The target, a GIY-YIG domain-containing protein from Sphingobacterium, was represented by this sequence: MKHSVYIITDSNRAYLEVGYCTDITNRLHEIKNSATILFGKATKLSNIVYIANFQTQNEAKQRQQELQQFTRMQRERIIRMKNPNWLNLVPLTSPIETKKVVVYA

The starting design was a 74-residue minibinder: NFEPEEGMSLFDNAVRLYAYLQRKIRFRLGATARDRRLYRIARRFLQREMREGRGGSPRYRRMFRRLFREDLAQ

Here is the predicted structure of the unmutated complex.
Amino acid sequence: MKHSVYIITDSNRAYLEVGYCTDITNRLHEIKNSATILFGKATKLSNIVYIANFQTQNEAKQRQQELQQFTRMQRERIIRMKNPNWLNLVPLTSPIETKKVVVYA
Amino acid sequence: NFEPEEGMSLFDNAVRLYAYLQRKIRFRLGATARDRRLYRIARRFLQREMREGRGGSPRYRRMFRRLFREDLAQ
């Protein structure tokens, strides 16, 4: 089982949120759905700019706690070290969002 | 009337919503059945995120713990 620690941000880099998951694609869908249920609005937090994978939950939780104590500048530094162009490392590719449904009569 | 703040995390905005609804319910400020359902949904979401260690600033994690403790005191 893969345990992931990630940093998610908006397109303007206004906020850097540290999170944990075991399935990053499912987690992105969860974040989107939760924003709709709670606020009636799409989330602006959609870009995964850092991701680290671990073999155990304990290792991932330790890394998550470490990153949660980081200042913004420290988080930016670790992002730049691995992802200097701030690319979205996990673009959302759900069938509903990227493919048309063909219906036959 | 609640609005999430732009540029604030999902967790932190959910704590703001939880605080808003708690106040509305506790002080009888016209809370509807929909408000009470949303309050329970927000509480459950926040409890799950806390258990899974997912997200939130230290400030808002502390705020949620305080608000939830107030719930248990009732």
């Amino acid at each position: 089982m893969k345990h992931s620690v990630y940093i998610i941000t908006d397109s303007n880099r206004a906020y850097l949120e540290v999170g944990y998951c075991t399935d990053i694609t499912n987690r992105l869908h969860e974040i989107k759905n939760s924003a709709t249920i709670l606020f009636g609005k799409a989330t602006k937090l959609s870009n995964i700019v850092y991701i680290a994978n671990f073999q155990t939950q304990n290792e991932a939780k330790q890394r998550q706690q470490e990153l949660q104590q980081f200042t913004r500048m420290q988080r930016e530094r670790i992002i730049r070290m691995k992802n200097p162009n701030w690319l979205n490392l996990v673009p959302l590719t759900s069938p509903i969002e990227t493919k048309k449904v063909v219906v036959y009569a | 009337n609640f609005e999430p703040e732009e540029g604030m995390s999902l967790f932190d905005n959910a704590v703001r919503l939880y605080a808003y609804l708690q106040r509305k319910i506790r002080f009888r400020l016209g809370a509807t059945a929909r408000d009470r359902r949303l309050y329970r949904i927000a509480r459950r979401f926040l409890q799950r995120e806390m258990r899974e260690g997912r997200g939130g600033s230290p400030r808002y994690r502390r705020m949620f713990r305080r608000l939830f403790r107030e719930d248990l005191a009732q």

The site included a helical stretch of the target bearing Ile31, Ser34, Ile37, Leu38 and Phe39. Around it lay Glu17 and Tyr20 in strands, Lys41 and Lys44 in a loop, and Arg27, Glu30, Lys61 and Gln64 in helices. The binder met it with its first two helices and adjoining loops. All structures and effects described here were predicted by computation and judged at the interface, not measured.

## Variant 1: positions 9, 13 and 61

Ser9Leu, Asn13Leu and Arg61Thr together weakened predicted binding. The new leucines retained the contacts of their predecessors, position 9 with target Glu17 and position 13 with target Phe39, while position 61 stayed off the interface. Binder Leu10 and Leu38, however, lost their packing against target Ser34 and Leu38, respectively. The added hydrophobicity apparently brought no better fit.

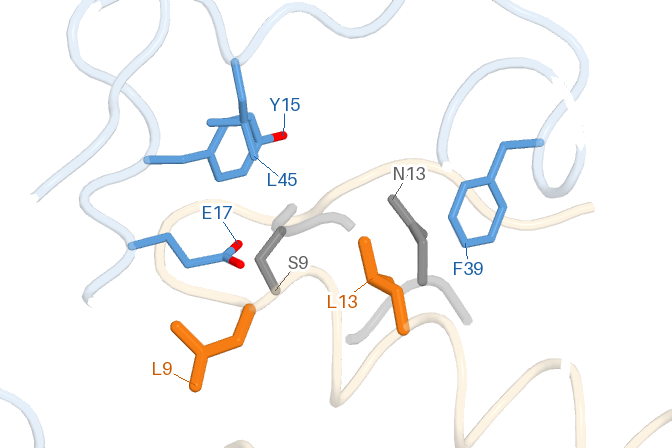
Ser9Leu and Asn13Leu near target Glu17 and Phe39, with old side chains in gray, new ones in orange and target residues in blue. Each close-up shows one of several predicted models, with close polar atoms joined by dashes; the discussion ignores those that don't recur across predictions.

## Variant 2: positions 13 and 52

With Asn13Asp and Glu52Tyr, the design ranked lower. Asp13 still lay against target Phe39, and Tyr52, in the second helix, only grazed target Tyr20, Lys61 and Gln64. Placing a charge against an aromatic ring, or removing an acid near a lysine, could each have been costly.

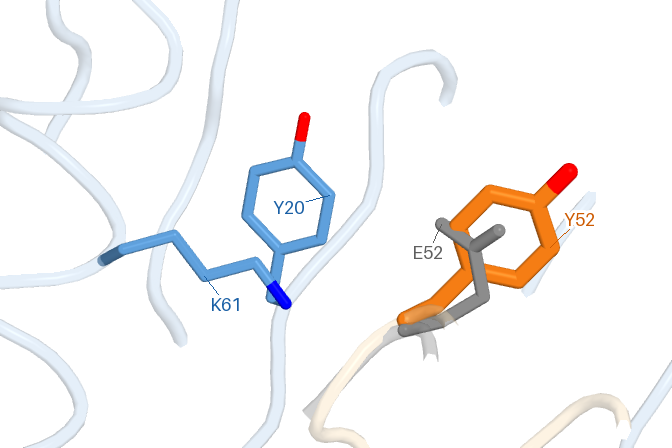
Glu52Tyr beside target Tyr20 and Lys61.

## Variant 3: positions 41 and 58

Ile41Val and Pro58Met left the ranking essentially unchanged. Binder Ile41 had packed against target Ile37, which the shorter valine merely brushed, and position 58 made no lasting contact with either side chain. The starting design remained the best so far.

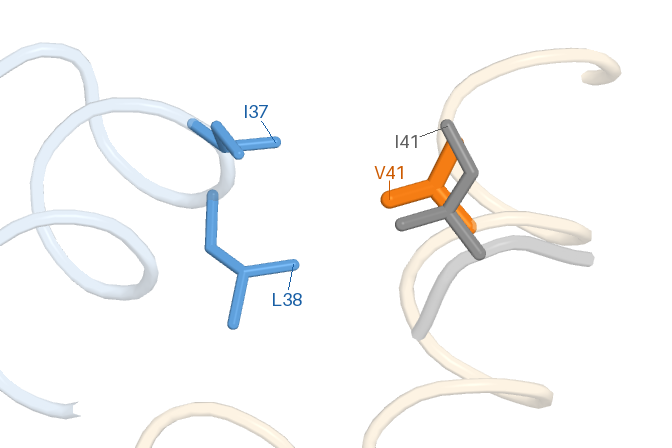
Ile41Val near target Ile37 and Leu38.

## Variant 4: positions 45, 52 and 55

Combining Phe45Asn, Glu52Met and Gly55Ala made predicted binding much weaker, and the binder could not be placed reliably. Its Phe45 had rested on target Ser34 and Leu38, whereas Glu52 and Gly55 had made only glancing contacts. Exchanging that ring for a small polar amide was a plausible cause, although it was not tested alone.

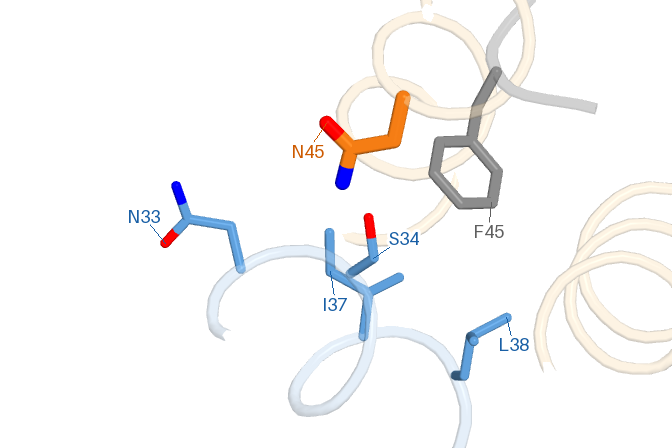
Phe45Asn with target Ser34, Ile37 and Leu38.

## Variant 5: positions 6 and 7

The variant carrying Glu6Asp and Gly7Arg outperformed the starting design in silico and became the best design so far. In the binder's N-terminal loop, Asp6 kept the packing against target Lys44 but lost the salt bridge, and Arg7 only skimmed target Ala14 and Tyr15. These contacts did not explain the gain.

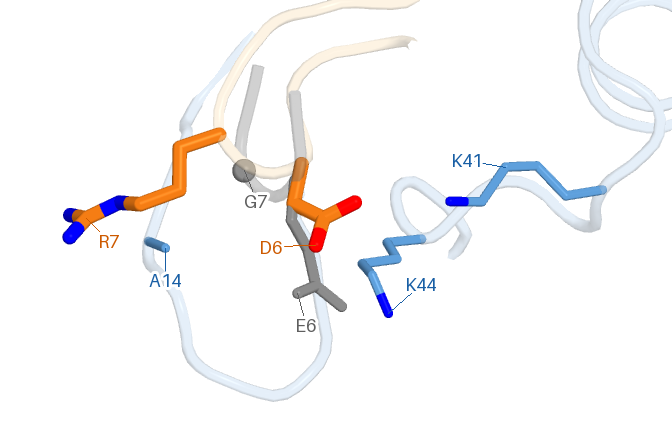
Glu6Asp and Gly7Arg near target Ala14, Lys41 and Lys44.

## Variant 6: positions 10 and 13

Leu10Trp and Asn13Trp were expected to hurt greatly, leaving no trustworthy model of the complex. In the first helix, Leu10 had fitted against target Ile31, Ala35 and Phe39, with Asn13 also touching Phe39. This surface probably lacked room for the pair of bulky rings.

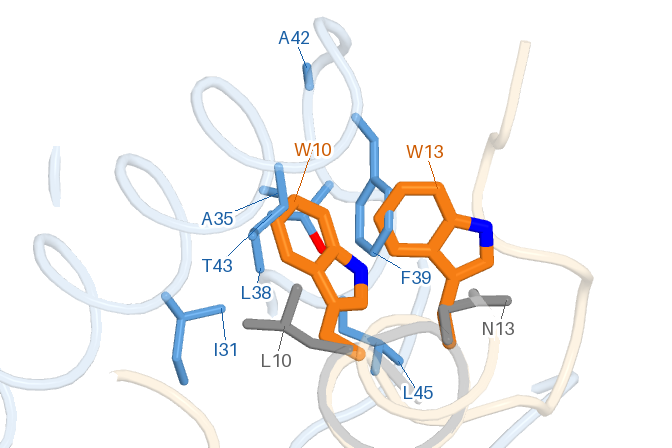
Leu10Trp and Asn13Trp, laid onto the earlier design's pose, near target Ile31, Ala35 and Phe39.

## Variant 7: position 5

Glu5Asp strengthened predicted binding and was carried forward. Neither acid held a steady contact with the target. Elsewhere, binder Gly55 and Gly56 gained backbone hydrogen bonds to target Val18 and Glu17. Repulsion between binder Glu49 and target Glu30 disappeared, but so did the salt bridge from binder Arg54 to Glu30, and binder Asp12 approached the like-charged target Glu17. The benefit therefore appeared indirect.

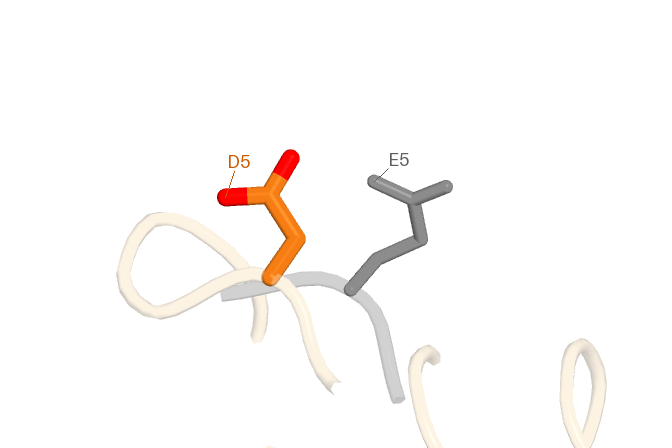
Glu5Asp, with no target residue close enough to be drawn.

## Variant 8: position 63

Met63Ala made no appreciable difference to predicted binding and was not retained at this stage. This third-helix position did not engage the target with either side chain, consistent with its tolerance of truncation.

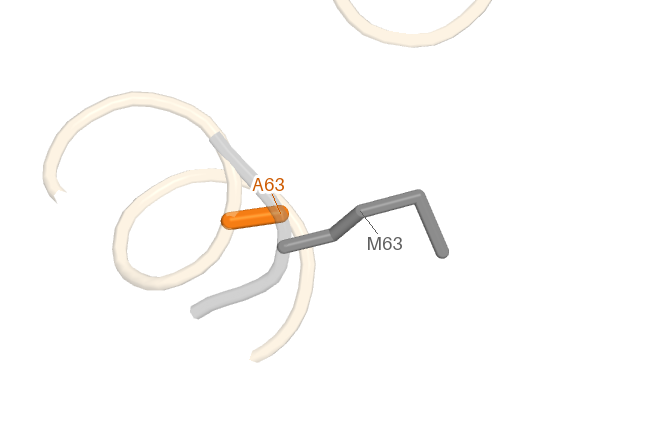
Met63Ala, with no target residue near enough to show.

## Variant 9: positions 38 and 55

After Leu38Phe and Gly55Asn, the design ranked far lower. Binder Leu38 had packed on target Leu38, which the phenylalanine hardly reached. Asn55 lost the backbone hydrogen bond to target Val18, and binder Ser9 and Gly56 lost their bonds to target Glu17. The ring may have fitted poorly, or the loop may have needed glycine's flexibility.

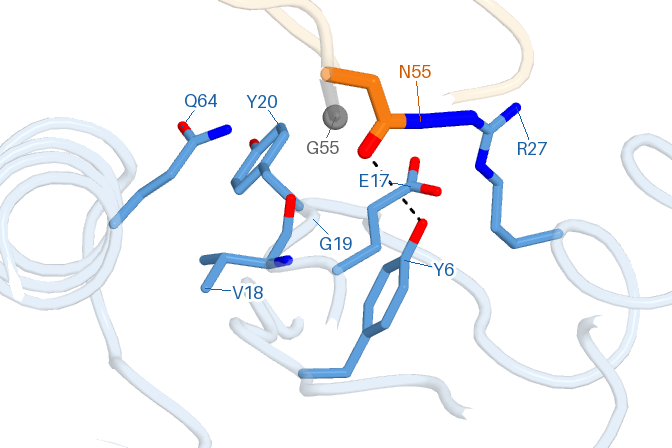
Gly55Asn among target Val18, Gly19, Tyr20 and Gln64.

## Variant 10: positions 1, 36 and 68

Asn1Ser, Arg36Tyr and Phe68Leu produced much weaker predicted binding. None of these positions touched the target steadily, before or after. Binder Ser9 lost its packing on target Tyr15 and Gly55 its bond to target Val18, although Asp6 gained a salt bridge with target Lys44. Disturbed packing within the binder was a possible, unproven explanation.

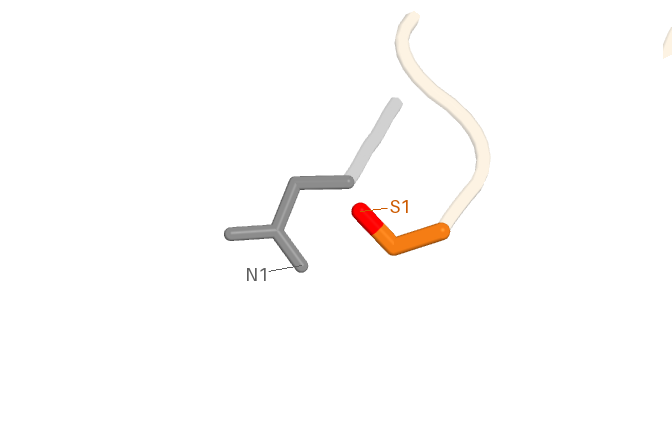
Asn1Ser, with no target residue within drawing range.

## Variant 11: positions 1 and 52

Asn1Ser paired with Glu52Lys underperformed the best design so far in silico. Position 1 remained out of contact. The backbone of binder Glu52 had hydrogen-bonded to target Lys61 and Gln64, whereas Lys52 only brushed target Tyr20 and Lys61. Reversing the charge beside a target lysine may have displaced this end of the helix.

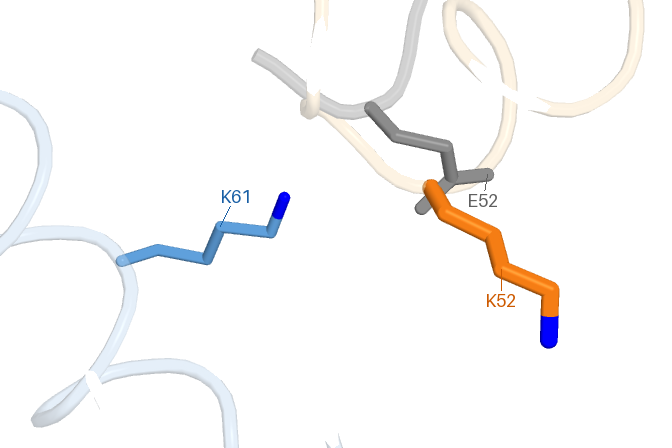
Glu52Lys near target Lys61.

## Variant 12: position 52

Glu52Lys alone ranked far below the best design so far. The backbone bond to target Lys61 survived, but that to Gln64 was lost, along with the bonds from binder Ser9 to target Glu17 and Gly55 to target Val18. This isolated the lysine as unfavorable, plausibly through repulsion from target Lys61, though the contacts did not clearly show why the penalty was smaller alongside Asn1Ser.

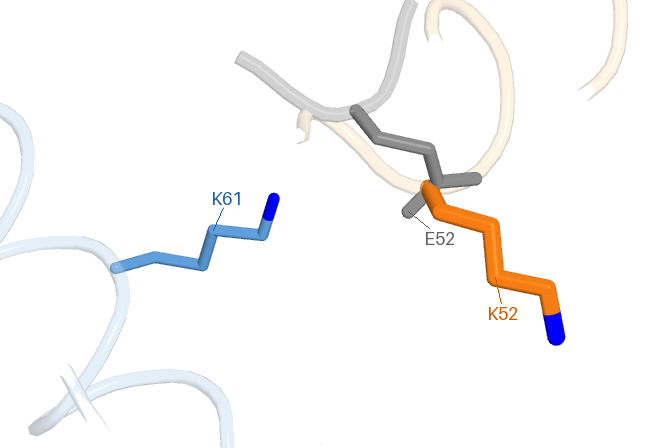
The single replacement Glu52Lys beside target Lys61.

## Variant 13: positions 1, 60 and 63

Together, Asn1Ser, Tyr60Glu and Met63Ala were expected to help, and this variant became the best design so far. Only Glu60 reached the target, lightly touching Tyr15. Binder Pro4 gained packing on target Lys41, Asp6 a salt bridge with target Lys44, and Leu10 a backbone hydrogen bond to target Glu17, while Asp12 no longer lay near that acid. The hydrogen bonds from binder Ser9 to Glu17 and Gly55 to target Val18 were lost, so neither was indispensable. Met63Ala had been neutral alone, but no single replacement could be credited.

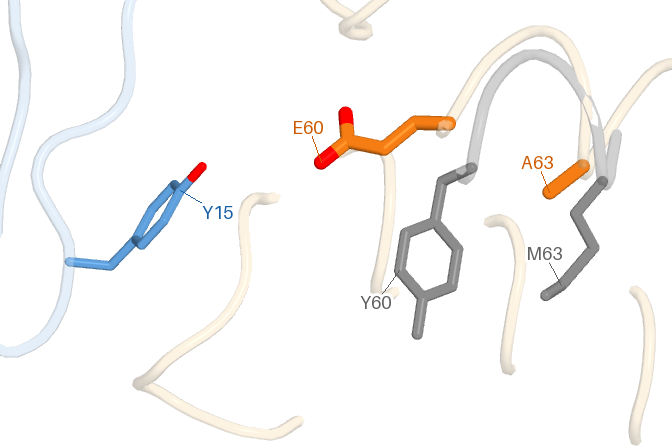
Tyr60Glu and Met63Ala with target Tyr15, the old binder laid onto the new pose.

## Variant 14: position 3

Predicted binding was much weaker with Glu3Tyr. Binder Glu3 had formed a salt bridge with target Lys41, and the uncharged tyrosine found no stable partner. Binder Asp6 paired with Lys41 instead but evidently did not compensate, suggesting that an acid mattered at position 3 itself.

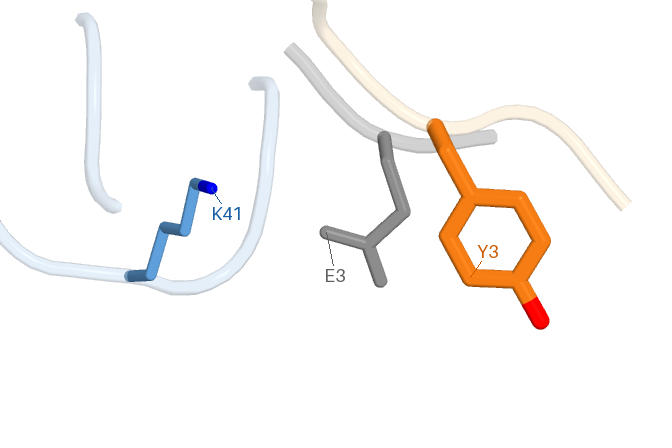
Glu3Tyr near target Lys41.

## Variant 15: positions 7, 10 and 14

Arg7Lys, Leu10Ala and Ala14Ile lowered the ranking sharply. Lys7, like arginine, remained peripheral. Ala10 kept the backbone bond to target Glu17 but gave up the packing on target Ile31 and Phe39. Ile14 gained packing on target Leu38 and Phe39, while binder Phe45 lost its contact with that leucine. The new bulk seemed a poor substitute for the contacts removed.

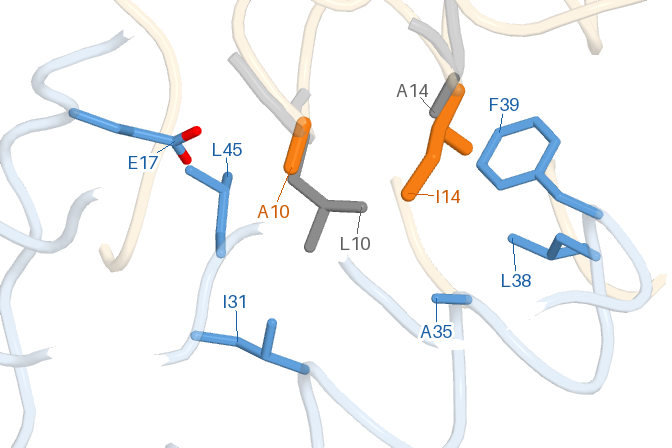
Leu10Ala and Ala14Ile with target Ile31, Leu38 and Phe39.

## Variant 16: position 38

Leu38Ile fell far short of the best design so far in silico. Close packing against target Leu38 gave way to marginal contact with target Ile37 and Leu38, despite a new salt bridge between binder Arg48 and target Glu30. Because isoleucine matches leucine in size but branches nearer the backbone, shape probably mattered here, in keeping with the poor contact made earlier by phenylalanine.

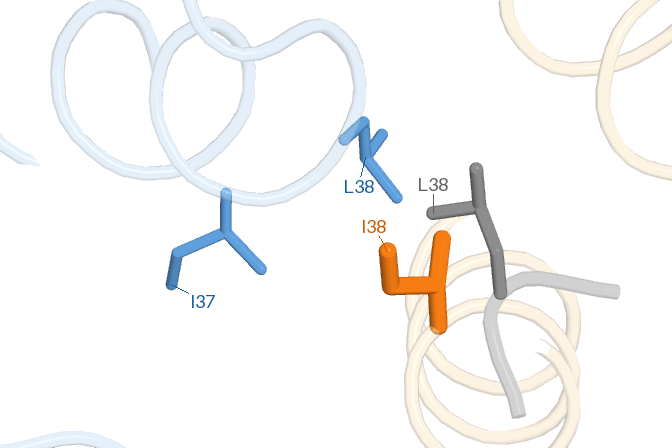
Leu38Ile facing target Ile37 and Leu38.

## The resulting design and its requirements

Variant 13 was the best design overall, ranking far above the start with a confidently predicted interface. It carried Asn1Ser, Glu5Asp, Glu6Asp, Gly7Arg, Tyr60Glu and Met63Ala in this sequence: SFEPDDRMSLFDNAVRLYAYLQRKIRFRLGATARDRRLYRIARRFLQREMREGRGGSPRERRAFRRLFREDLAQ

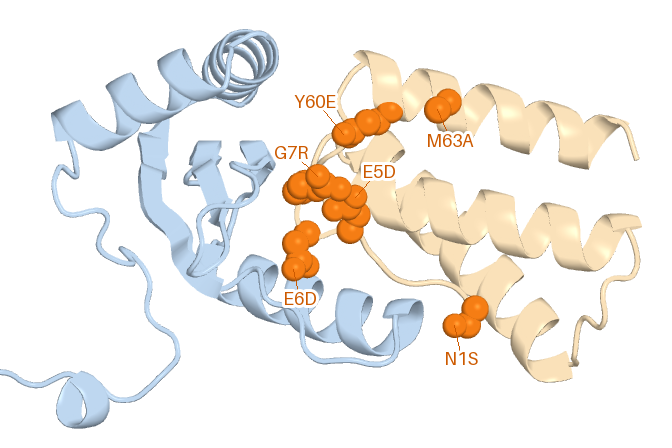
The final complex, with the target in pale blue, the binder in pale orange and side chains differing from the start as orange spheres.

The predictions favored preserving the hydrophobic surface that covered target Ile31, Ile37, Leu38 and Phe39, formed by binder Phe2, Pro4, Leu10, Leu17, Leu38, Ile41 and Phe45. Evidence was most direct for leucine at position 38. Support for leucine at 10, asparagine at 13, an aromatic ring at 45 and glycine at 55 came only from combined replacements, while position 41 appeared to tolerate valine.

Around this core, the predictions favored acids at binder position 3, facing target Lys41, and position 52, near target Lys61. Binder Asp6, Glu49 and Arg54 supplied further salt bridges to target Lys44, Arg27 and Glu30, respectively. The retained replacements all lay at or beyond the edge of the interface, although changes there could also hurt. Overall, the predictions argued against enlarging, shrinking or reshaping the central leucines, removing the acid at position 3, or placing a positive charge at position 52.